# Mutating an antibody Fv against a DUF3024 protein

The target was a DUF3024 domain-containing protein from the unclassified Parcubacteria group. The sequence used may represent one domain of the protein.

Target sequence: MDKFIEKIEKKFKVPDRAADKVHMKAEKVHGGYLIYESRLKWDDEKEWIKIEAAKIIFRKNPEKFLIYWKRASGKWEFYAGCRSFASALNIIDKDSHGCFWG

The binding site spanned strands, helical segments and loops, including the target's C-terminal tail. The binder was an antibody Fv, made of the variable domains of a heavy chain (HC) and a light chain (LC).

Starting design: VH: QVQLVQSGAEVKKPGSSVKVSCKASGGSFSMFAISWVRQAPGQGLEWMGGISPLLGTANYAQKFQGRVTITADESTSTAYMELSSLRSEDTAVYYCARGVPEGYEHTRDHVSSLDIWGQGTTVTVSS VL: QSALTQPASVSASPGQSITISCTGTSSDIGGYDSVSWYQQHPGKAPKLLIFDVSKRPSGVSHRFSGSKSGNTASLTISGLQAEDEADYYCSSKDSNGELVFGTGTKVTVL

Predicted complex (target, then binder):
Amino acid sequence: MDKFIEKIEKKFKVPDRAADKVHMKAEKVHGGYLIYESRLKWDDEKEWIKIEAAKIIFRKNPEKFLIYWKRASGKWEFYAGCRSFASALNIIDKDSHGCFWG
Amino acid sequence: QVQLVQSGAEVKKPGSSVKVSCKASGGSFSMFAISWVRQAPGQGLEWMGGISPLLGTANYAQKFQGRVTITADESTSTAYMELSSLRSEDTAVYYCARGVPEGYEHTRDHVSSLDIWGQGTTVTVSS
Amino acid sequence: QSALTQPASVSASPGQSITISCTGTSSDIGGYDSVSWYQQHPGKAPKLLIFDVSKRPSGVSHRFSGSKSGNTASLTISGLQAEDEADYYCSSKDSNGELVFGTGTKVTVL
């Protein structure tokens, strides 16, 4: 298992009582990682759907972690940069401006 | 089909508290946030706050911070809004509401478009 | 943040088109793609017409369309009908993580 995927999935782990209906997941993308919610479709609870939340892109010289959020149009927009992967996860988790989880 | 059914009308004296319930049926309760919106007579809509039943976390509009408490009970599929220190200007219809977007609302979202609305609960505050 | 600004009233004859404006700031309408529009008939709960600026829920007439430019969102009702006479509210997410409603617009069908 990819170490960054493990960190993301641990950071956003849902309570056990909900794990049969929703998971927070990550996948590797070009230059970084996509963070998304995988959940049962609300109205029938039979179909699993993927809802993208955030993207973290790695940069070098200097080392930076660029955070993107998804607009309703489907466009990825830059949110902020930070100096550590852990800080990027904290920013996404806090969601101070309501961008990533809704 | 999801429905939100609210508790009945209340008449309250200034300085007291009111607790309005909102029972969900016909769908998953824990997956989506429940918002509370009020409307004073002849006035517009005002968001009071919301709760994520999955996370158990509530967010409150700054105007109501300290007077409003929003809770949820997953075992009964019921959300609650309690407003304390009531004043005459709190006379309003109180709605609970939630989003049922076409597959795209996050379970952590406490603020969203509101597709499913309860019938409203009239709260009258008079001396 | 204060309520989003809407005109108090708009009127037109059946068959005409009207546009309702909803003006906020860069901290709400301008900063997010979360504009919703609600229709409310007297004594009834609001009904969602438009979400995410321009999307219609299933079952909402194509006569309703939404858009935004900068800090102003717009709802257009084409082919105005008697049952469109109602109050209309916009809403948007803001940078405080709150949902902000507009001041409301009464639509009268002449």

Residues are numbered sequentially along each chain rather than by an antibody scheme. Binder residues carry the prefix HC or LC, and those without a prefix belong to the target. All structures and outcomes were computed, and none was measured in a laboratory.

In the starting model, CDR-H3 lay at the centre of the site, where HC His106 hydrogen-bonded to Glu37 and nestled against Ile51, Ala53 and Trp101. CDR-H1 faced Arg39 and Trp42, CDR-H2 faced Arg17, and the light chain met Arg71 and the tail. Each design was made from, and compared with, the best one up to that point, called the parent.

## 1. HC Tyr104→Glu

Predicted binding by the HC Tyr104→Glu variant surpassed that of the parent. Both side chains at this CDR-H3 position only grazed Arg39 and Ile51. The neighbouring HC Gly103 gained a backbone hydrogen bond to Arg39, while HC Val2 lost contact with Trp42. A carboxylate may have suited the positive charge of Arg39 better than a bulky ring did, although no salt bridge appeared. This design became the parent.

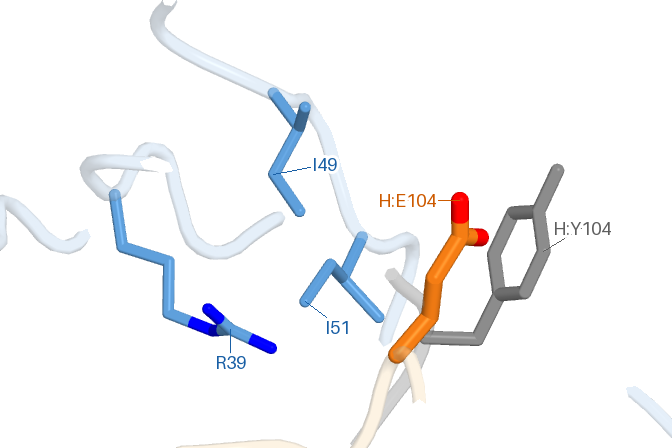
HC Tyr104→Glu near Arg39, Ile49 and Ile51, with the old side chain gray, the new one orange and target residues blue. Throughout, dashed lines are the polar contacts of just the one model drawn; the discussion ignores those that don't recur across predictions.

## 2. HC Pro101→Leu

If tested, HC Pro101→Leu would be expected to come out far behind the parent. Proline and leucine both rested against Trp42, so the contacts did not explain the loss. Proline restricts backbone rotation, however, and may have held CDR-H3 in a shape that leucine could not maintain. The proline was kept.

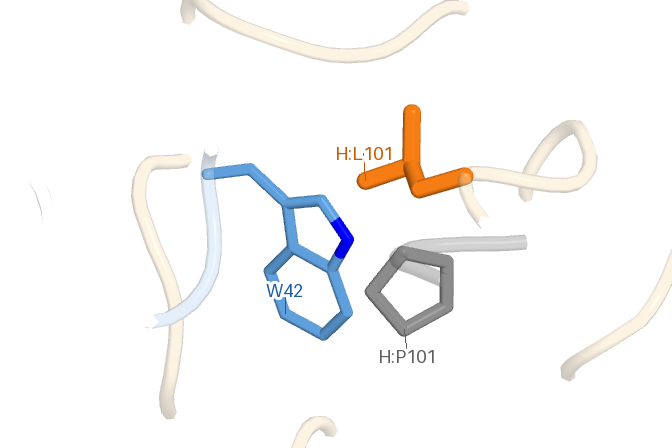
HC Pro101→Leu beside Trp42.

## 3. LC Gly97→Leu

Under LC Gly97→Leu, modelled binding to the target was essentially preserved. The CDR-L3 glycine had only brushed His97, whereas leucine lay against both Ser96 and His97. Meanwhile, LC Gly31 lost its backbone hydrogen bond to Arg71. The position evidently had room for a side chain, but gain and loss may have cancelled. The parent was unchanged.

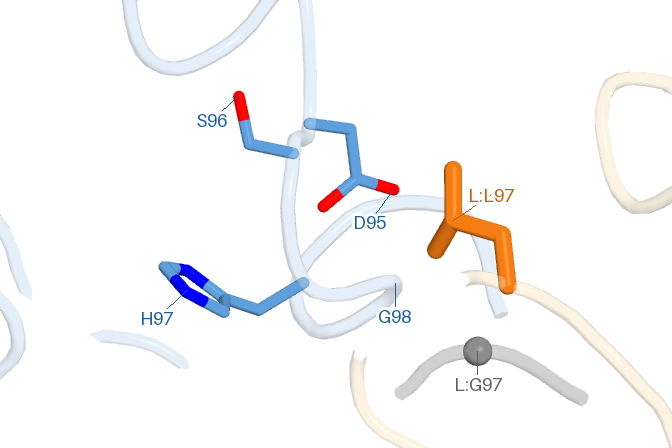
LC Gly97→Leu with Asp95, Ser96, His97 and Gly98.

## 4. HC Ser28→Met

Bearing HC Ser28→Met, the binder was predicted to bind with about the same strength. In the parent, this CDR-H1 serine made only glancing contact with Trp42, and the longer methionine settled against the indole ring. Such a contact is chemically reasonable, but it brought no evident benefit here, and the mutation was not adopted.

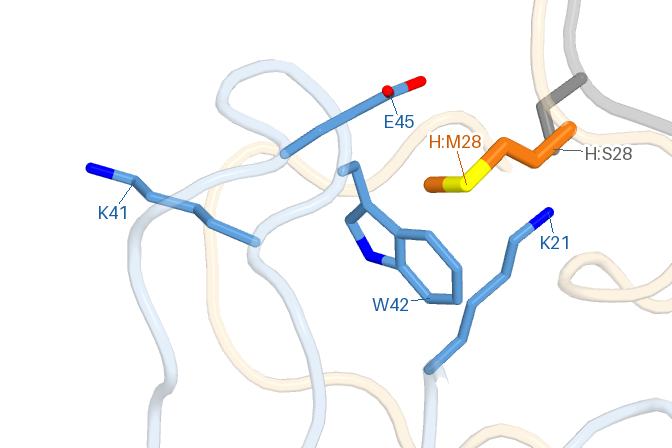
HC Ser28→Met among Lys21, Lys41, Trp42 and Glu45.

## 5. HC Ser28→Val and HC Asp109→Leu

Swapping in HC Ser28→Val and HC Asp109→Leu left a much weaker predicted binder. The valine touched Glu45 instead of Trp42. In CDR-H3, the leucine kept the aspartate's contact with Gly102 but lost its main-chain hydrogen bond with Trp101. The salt bridge from HC Glu74 to Arg17 and the bond from HC Gly103 to Arg39 also disappeared. Both mutations put nonpolar groups beside polar ones, but their effects could not be separated, and neither was kept.

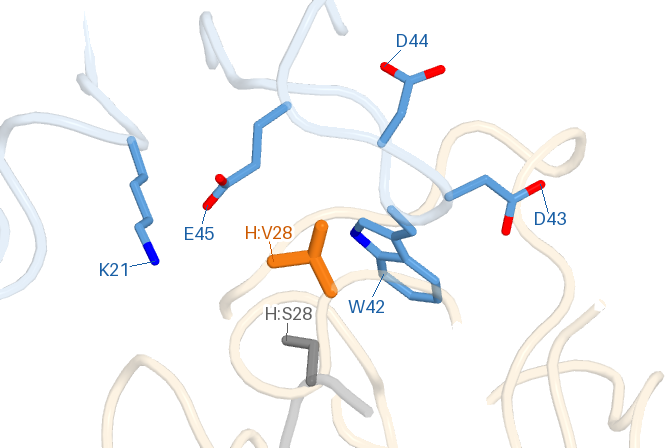
HC Ser28→Val with Lys21, Trp42, Asp43, Asp44 and Glu45.

## 6. HC Asp109→Tyr

Computed binding by the HC Asp109→Tyr variant trailed that of the parent. Tyrosine leaned against Trp101, giving up the main-chain hydrogen bond to that residue and the contact with Gly102. Next to it, HC Arg108 came away from Met24. The ring was probably too bulky to sit against the target's tail without disturbing the loop. The parent stood.

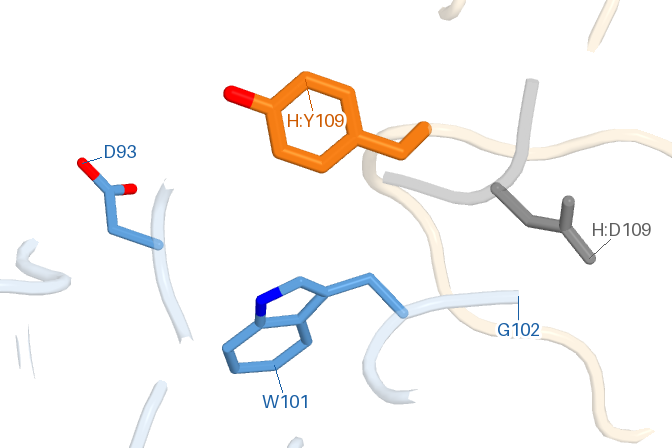
HC Asp109→Tyr near Asp93, Trp101 and Gly102.

## 7. HC Thr107→Gln

In a test, HC Thr107→Gln would be expected to fall far behind the parent. This CDR-H3 threonine had fitted against Glu37, hydrogen-bonding to it through both backbone and side chain. With glutamine, the complex could not be modelled reliably, so no new contacts could be described. Glutamine also donates hydrogen bonds, but its longer reach may have been unsuited to so close a partner. Threonine was retained.

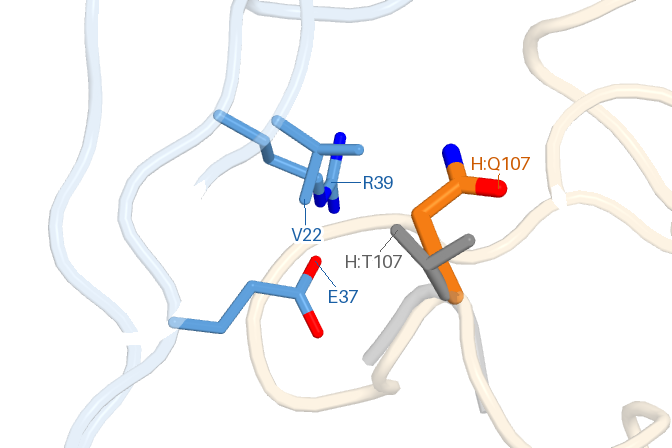
HC Thr107→Gln with Val22, Glu37 and Arg39.

## 8. HC Pro53→Tyr

With HC Pro53→Tyr, predicted binding was impaired. Old and new residues alike lay at the fringe of Arg17, and the only contact gained was between HC Thr107 and Val22. These contacts did not account for the result. The proline may instead have supported the turn of CDR-H2, and it was left in place.

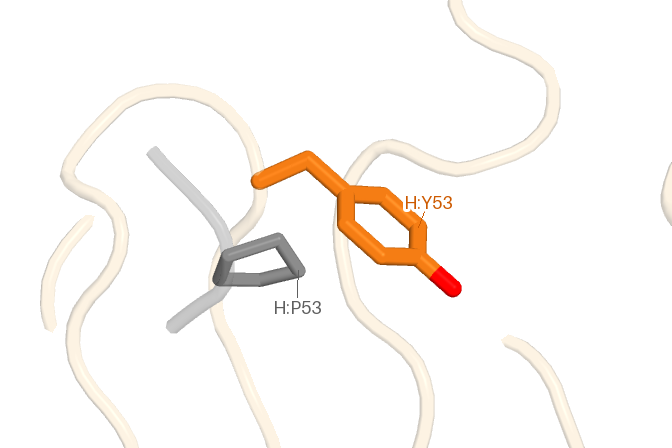
HC Pro53→Tyr, with no target residue close enough to be drawn.

## 9. HC Asp109→Ser

Carrying HC Asp109→Ser, the binder was predicted to bind more strongly. Serine stayed against Gly102 and formed a hydrogen bond to its backbone, although the main-chain bond with Trp101 was lost. In CDR-H2, HC Pro53 gained a backbone hydrogen bond to Arg17, and HC Leu54 moved from Ala18 to Val14 and Pro15.

Gly102 ends the modelled target chain, where a terminal carboxylate could repel aspartate but accept a bond from a hydroxyl. Together with the leucine and tyrosine designs, this suggested a preference for a small, uncharged, polar residue. This design became the parent.

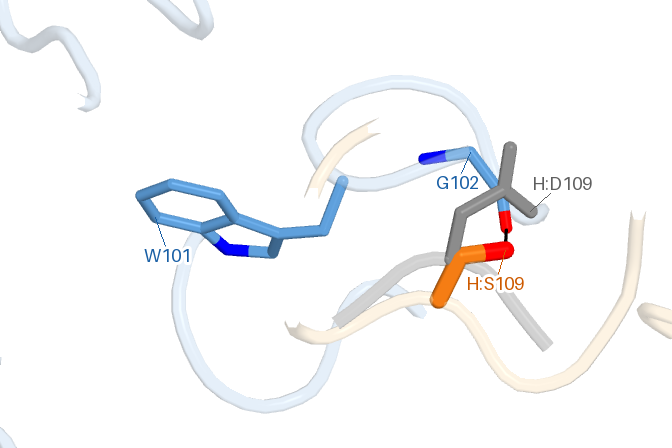
HC Asp109→Ser beside Trp101 and Gly102.

## 10. LC Tyr32→Gln

Introducing LC Tyr32→Gln gave a weaker binder in the prediction. The CDR-L1 tyrosine had rested on Trp69 while hydrogen-bonding to the backbone of His97. Glutamine did neither and merely skimmed Arg71, and LC Lys93 lost contact with Gly102. A flexible amide apparently could not replace a rigid ring with a hydroxyl at its tip. The mutation was discarded.

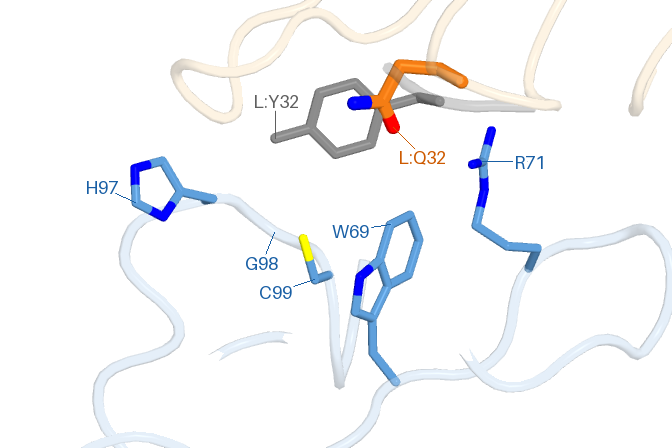
LC Tyr32→Gln among Trp69, Arg71, His97, Gly98 and Cys99.

## 11. HC Thr107→Val

Modelled binding by the HC Thr107→Val variant fell short of the parent's. Valine has nearly the shape of threonine, with a methyl in place of the hydroxyl. It kept the backbone hydrogen bond to Glu37 and made nonpolar contacts with Val22 and Trp42, but could not supply the side-chain bond. Given the larger loss with glutamine, the position seemed to need both a compact shape and a hydroxyl. The parent was retained.

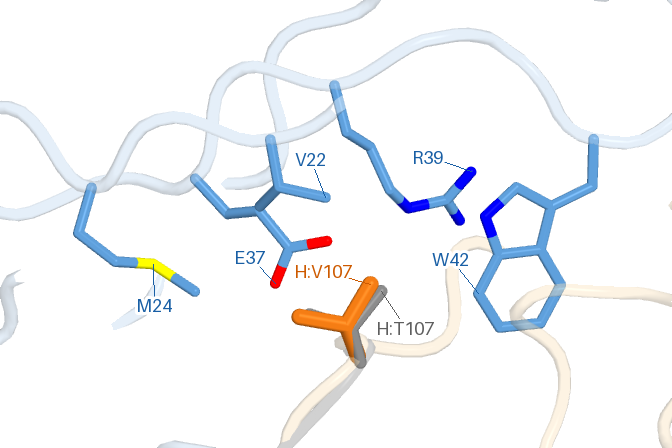
HC Thr107→Val with Val22, Met24, Glu37, Arg39 and Trp42.

## 12. HC Glu105→Lys and LC Asp28→Asn

If tested together, HC Glu105→Lys and LC Asp28→Asn would be expected to come out behind the parent. The CDR-H3 lysine kept the glutamate's backbone hydrogen bond to Arg39, and neither residue at LC position 28, in CDR-L1, touched the target consistently. Contacts from HC Pro53 to Arg17 and from LC Lys93 to Gly102 were lost. Both mutations made the binder more positive, but this design alone could not apportion the effect. Neither was carried forward.

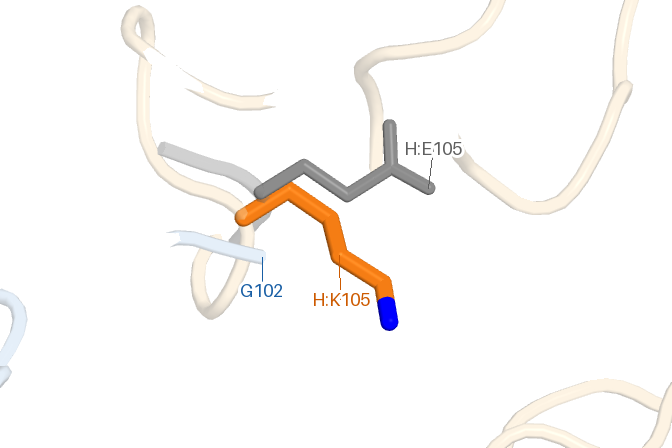
HC Glu105→Lys, shown with Gly102.

## 13. HC Glu105→Lys

Under HC Glu105→Lys alone, computed binding was severely impaired. The backbone bond to Arg39 again survived, but the adjacent HC His106 lost its hydrogen bond to Glu37, and CDR-H2 rearranged its contacts. A positive charge near Arg39 may have unsettled CDR-H3. The lysine was thus sufficient to cause a loss, though the contacts did not show why adding LC Asp28→Asn had softened it. Glutamate was kept.

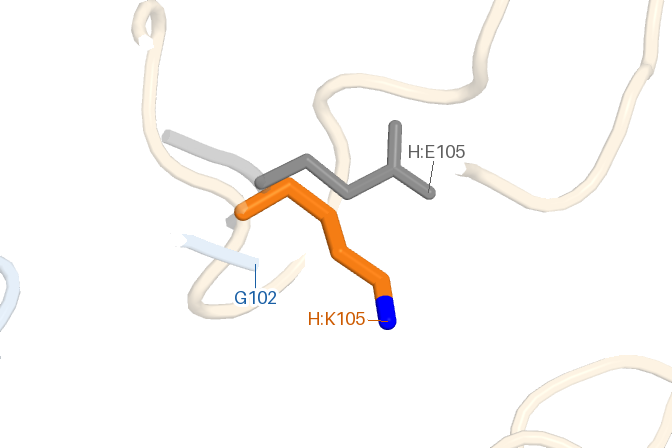
The single mutation HC Glu105→Lys, shown with Gly102.

## 14. HC Phe32→Ala and LC Gly97→Pro

Bearing HC Phe32→Ala and LC Gly97→Pro, the binder was predicted to bind more strongly. In CDR-H1, alanine kept the phenylalanine's contact with Trp42 but no longer reached Arg39. In CDR-L3, proline lay against His97 and Gly98, where glycine had made no lasting contact. HC Glu105 now touched Trp42, HC Ser109 gained the main-chain bond with Trp101, and LC Asp33 hydrogen-bonded to Ser73.

Removing the ring may have relieved crowding, and proline may have stiffened its loop, but neither mutation was tried alone. Both passed into the new parent.

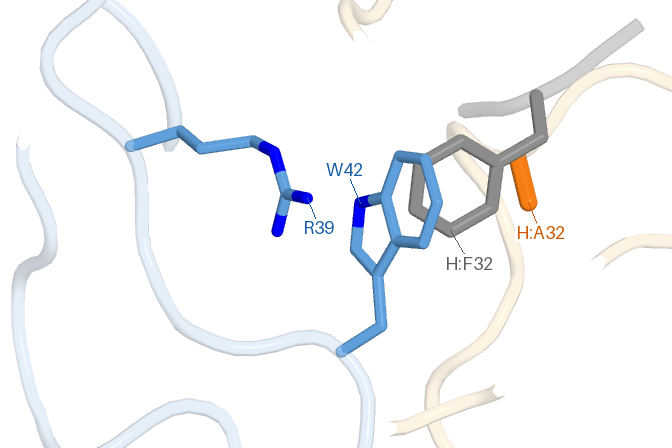
HC Phe32→Ala beside Arg39 and Trp42.

## 15. LC Tyr32→Ser

Substituting LC Tyr32→Ser left a far weaker predicted binder. Serine lost both the contact with Trp69 and the hydrogen bond to the His97 backbone, with nothing in their place. Although it retained a hydroxyl, it was presumably too short to deliver it. As with glutamine, the result pointed to a need for the ring's surface and reach. Tyrosine stayed.

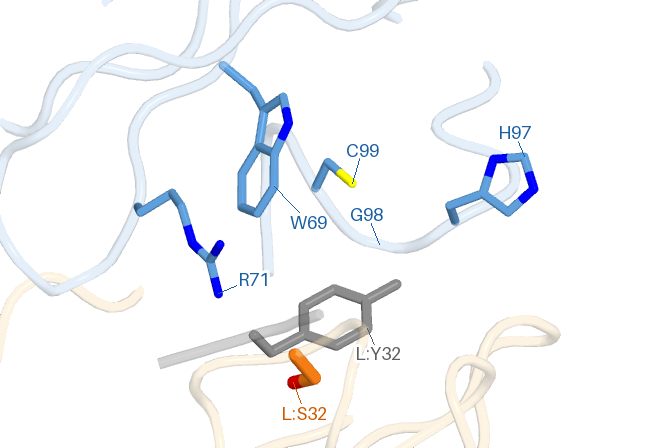
LC Tyr32→Ser among Trp69, Arg71, His97, Gly98 and Cys99.

## 16. HC Phe29→Ser

Predicted binding by the HC Phe29→Ser variant trailed that of the parent. The CDR-H1 phenylalanine had lain against Trp42, whereas serine made no persistent contact with the target. HC Met31 picked up contacts with Lys21 and Arg39, apparently without making up the loss. The ring probably provided nonpolar surface for the tryptophan and may also have supported its own loop. The parent was unchanged.

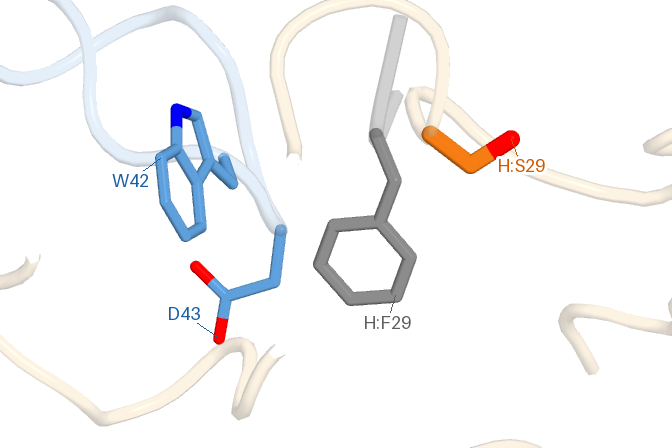
HC Phe29→Ser near Trp42 and Asp43.

## 17. HC Arg108→Phe

Put to a test, HC Arg108→Phe would be expected to finish far behind the parent. This CDR-H3 arginine had lain along Met24 and Trp101, forming a salt bridge with Asp93 and a hydrogen bond to its backbone. Phenylalanine lost these interactions and touched Val22 and Glu37 instead, and the binder settled differently on the target. The site appeared to require a long side chain with a charged tip, so arginine was retained.

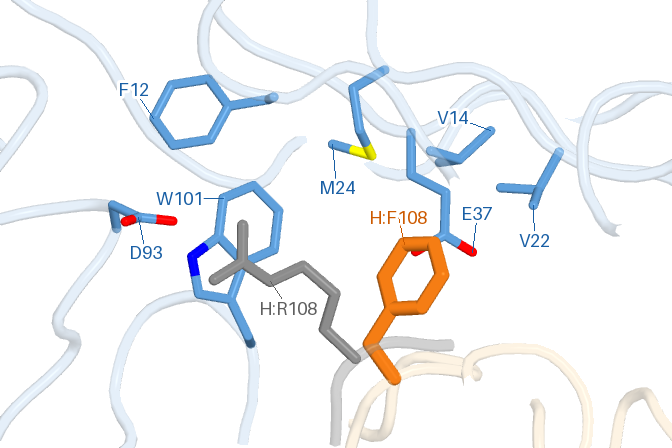
HC Arg108→Phe with Val22, Met24, Glu37, Asp93 and Trp101 among the surrounding residues.

## 18. HC Val111→Trp

With HC Val111→Trp, modelled binding was greatly impaired. The CDR-H3 valine had been in marginal contact with Gly102, and tryptophan found no stable partner on the target. Elsewhere, HC Ala32 lost contact with Trp42 and HC Leu54 with Val14. Local contacts explained little, but the large indole may have distorted the loop. The mutation was not kept.

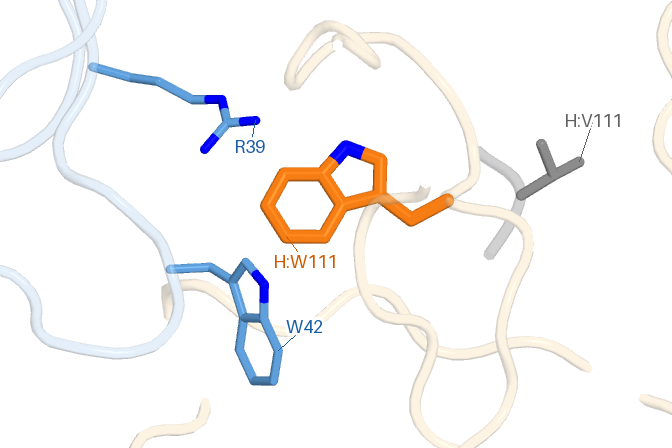
HC Val111→Trp with Arg39 and Trp42, the old binder laid onto the new pose.

## The final design

Design 14 was the best overall, combining HC Phe32→Ala, HC Tyr104→Glu, HC Asp109→Ser and LC Gly97→Pro. Its predicted binding was far better than that of the starting design, and its interface was modelled with confidence.

Final design: VH: QVQLVQSGAEVKKPGSSVKVSCKASGGSFSMAAISWVRQAPGQGLEWMGGISPLLGTANYAQKFQGRVTITADESTSTAYMELSSLRSEDTAVYYCARGVPEGEEHTRSHVSSLDIWGQGTTVTVSS VL: QSALTQPASVSASPGQSITISCTGTSSDIGGYDSVSWYQQHPGKAPKLLIFDVSKRPSGVSHRFSGSKSGNTASLTISGLQAEDEADYYCSSKDSNPELVFGTGTKVTVL

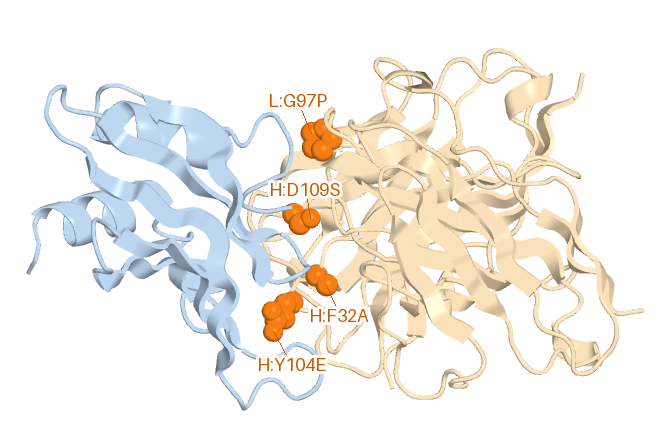
The whole final complex, with the target pale blue, the binder pale orange and side chains that differ from the start as orange spheres.

## What the target wanted from a binder

The predictions favored an interface built around CDR-H3. They called for a compact hydroxyl-bearing residue at HC 107 to meet Glu37, arginine at HC 108 to run past Met24 and Trp101 to Asp93, and a small, neutral hydrogen-bond donor at HC 109 beside Gly102. Glutamate was preferred at HC 104 and HC 105, near Arg39. HC His106 made extensive contacts but was never varied.

Around this core, the models favored tyrosine at LC 32 for Trp69 and the His97 backbone, and phenylalanine at HC 29 for Trp42. Alanine at HC 32 and proline at LC 97 were supported only as a pair.

The changes to avoid, by these predictions, were lysine at HC 105, large rings at HC 109 or HC 111, and replacement of the prolines at HC 53 and HC 101. Extra nonpolar contact at the edge brought no gain by itself, and it did not compensate for losing a well-placed polar group in the core.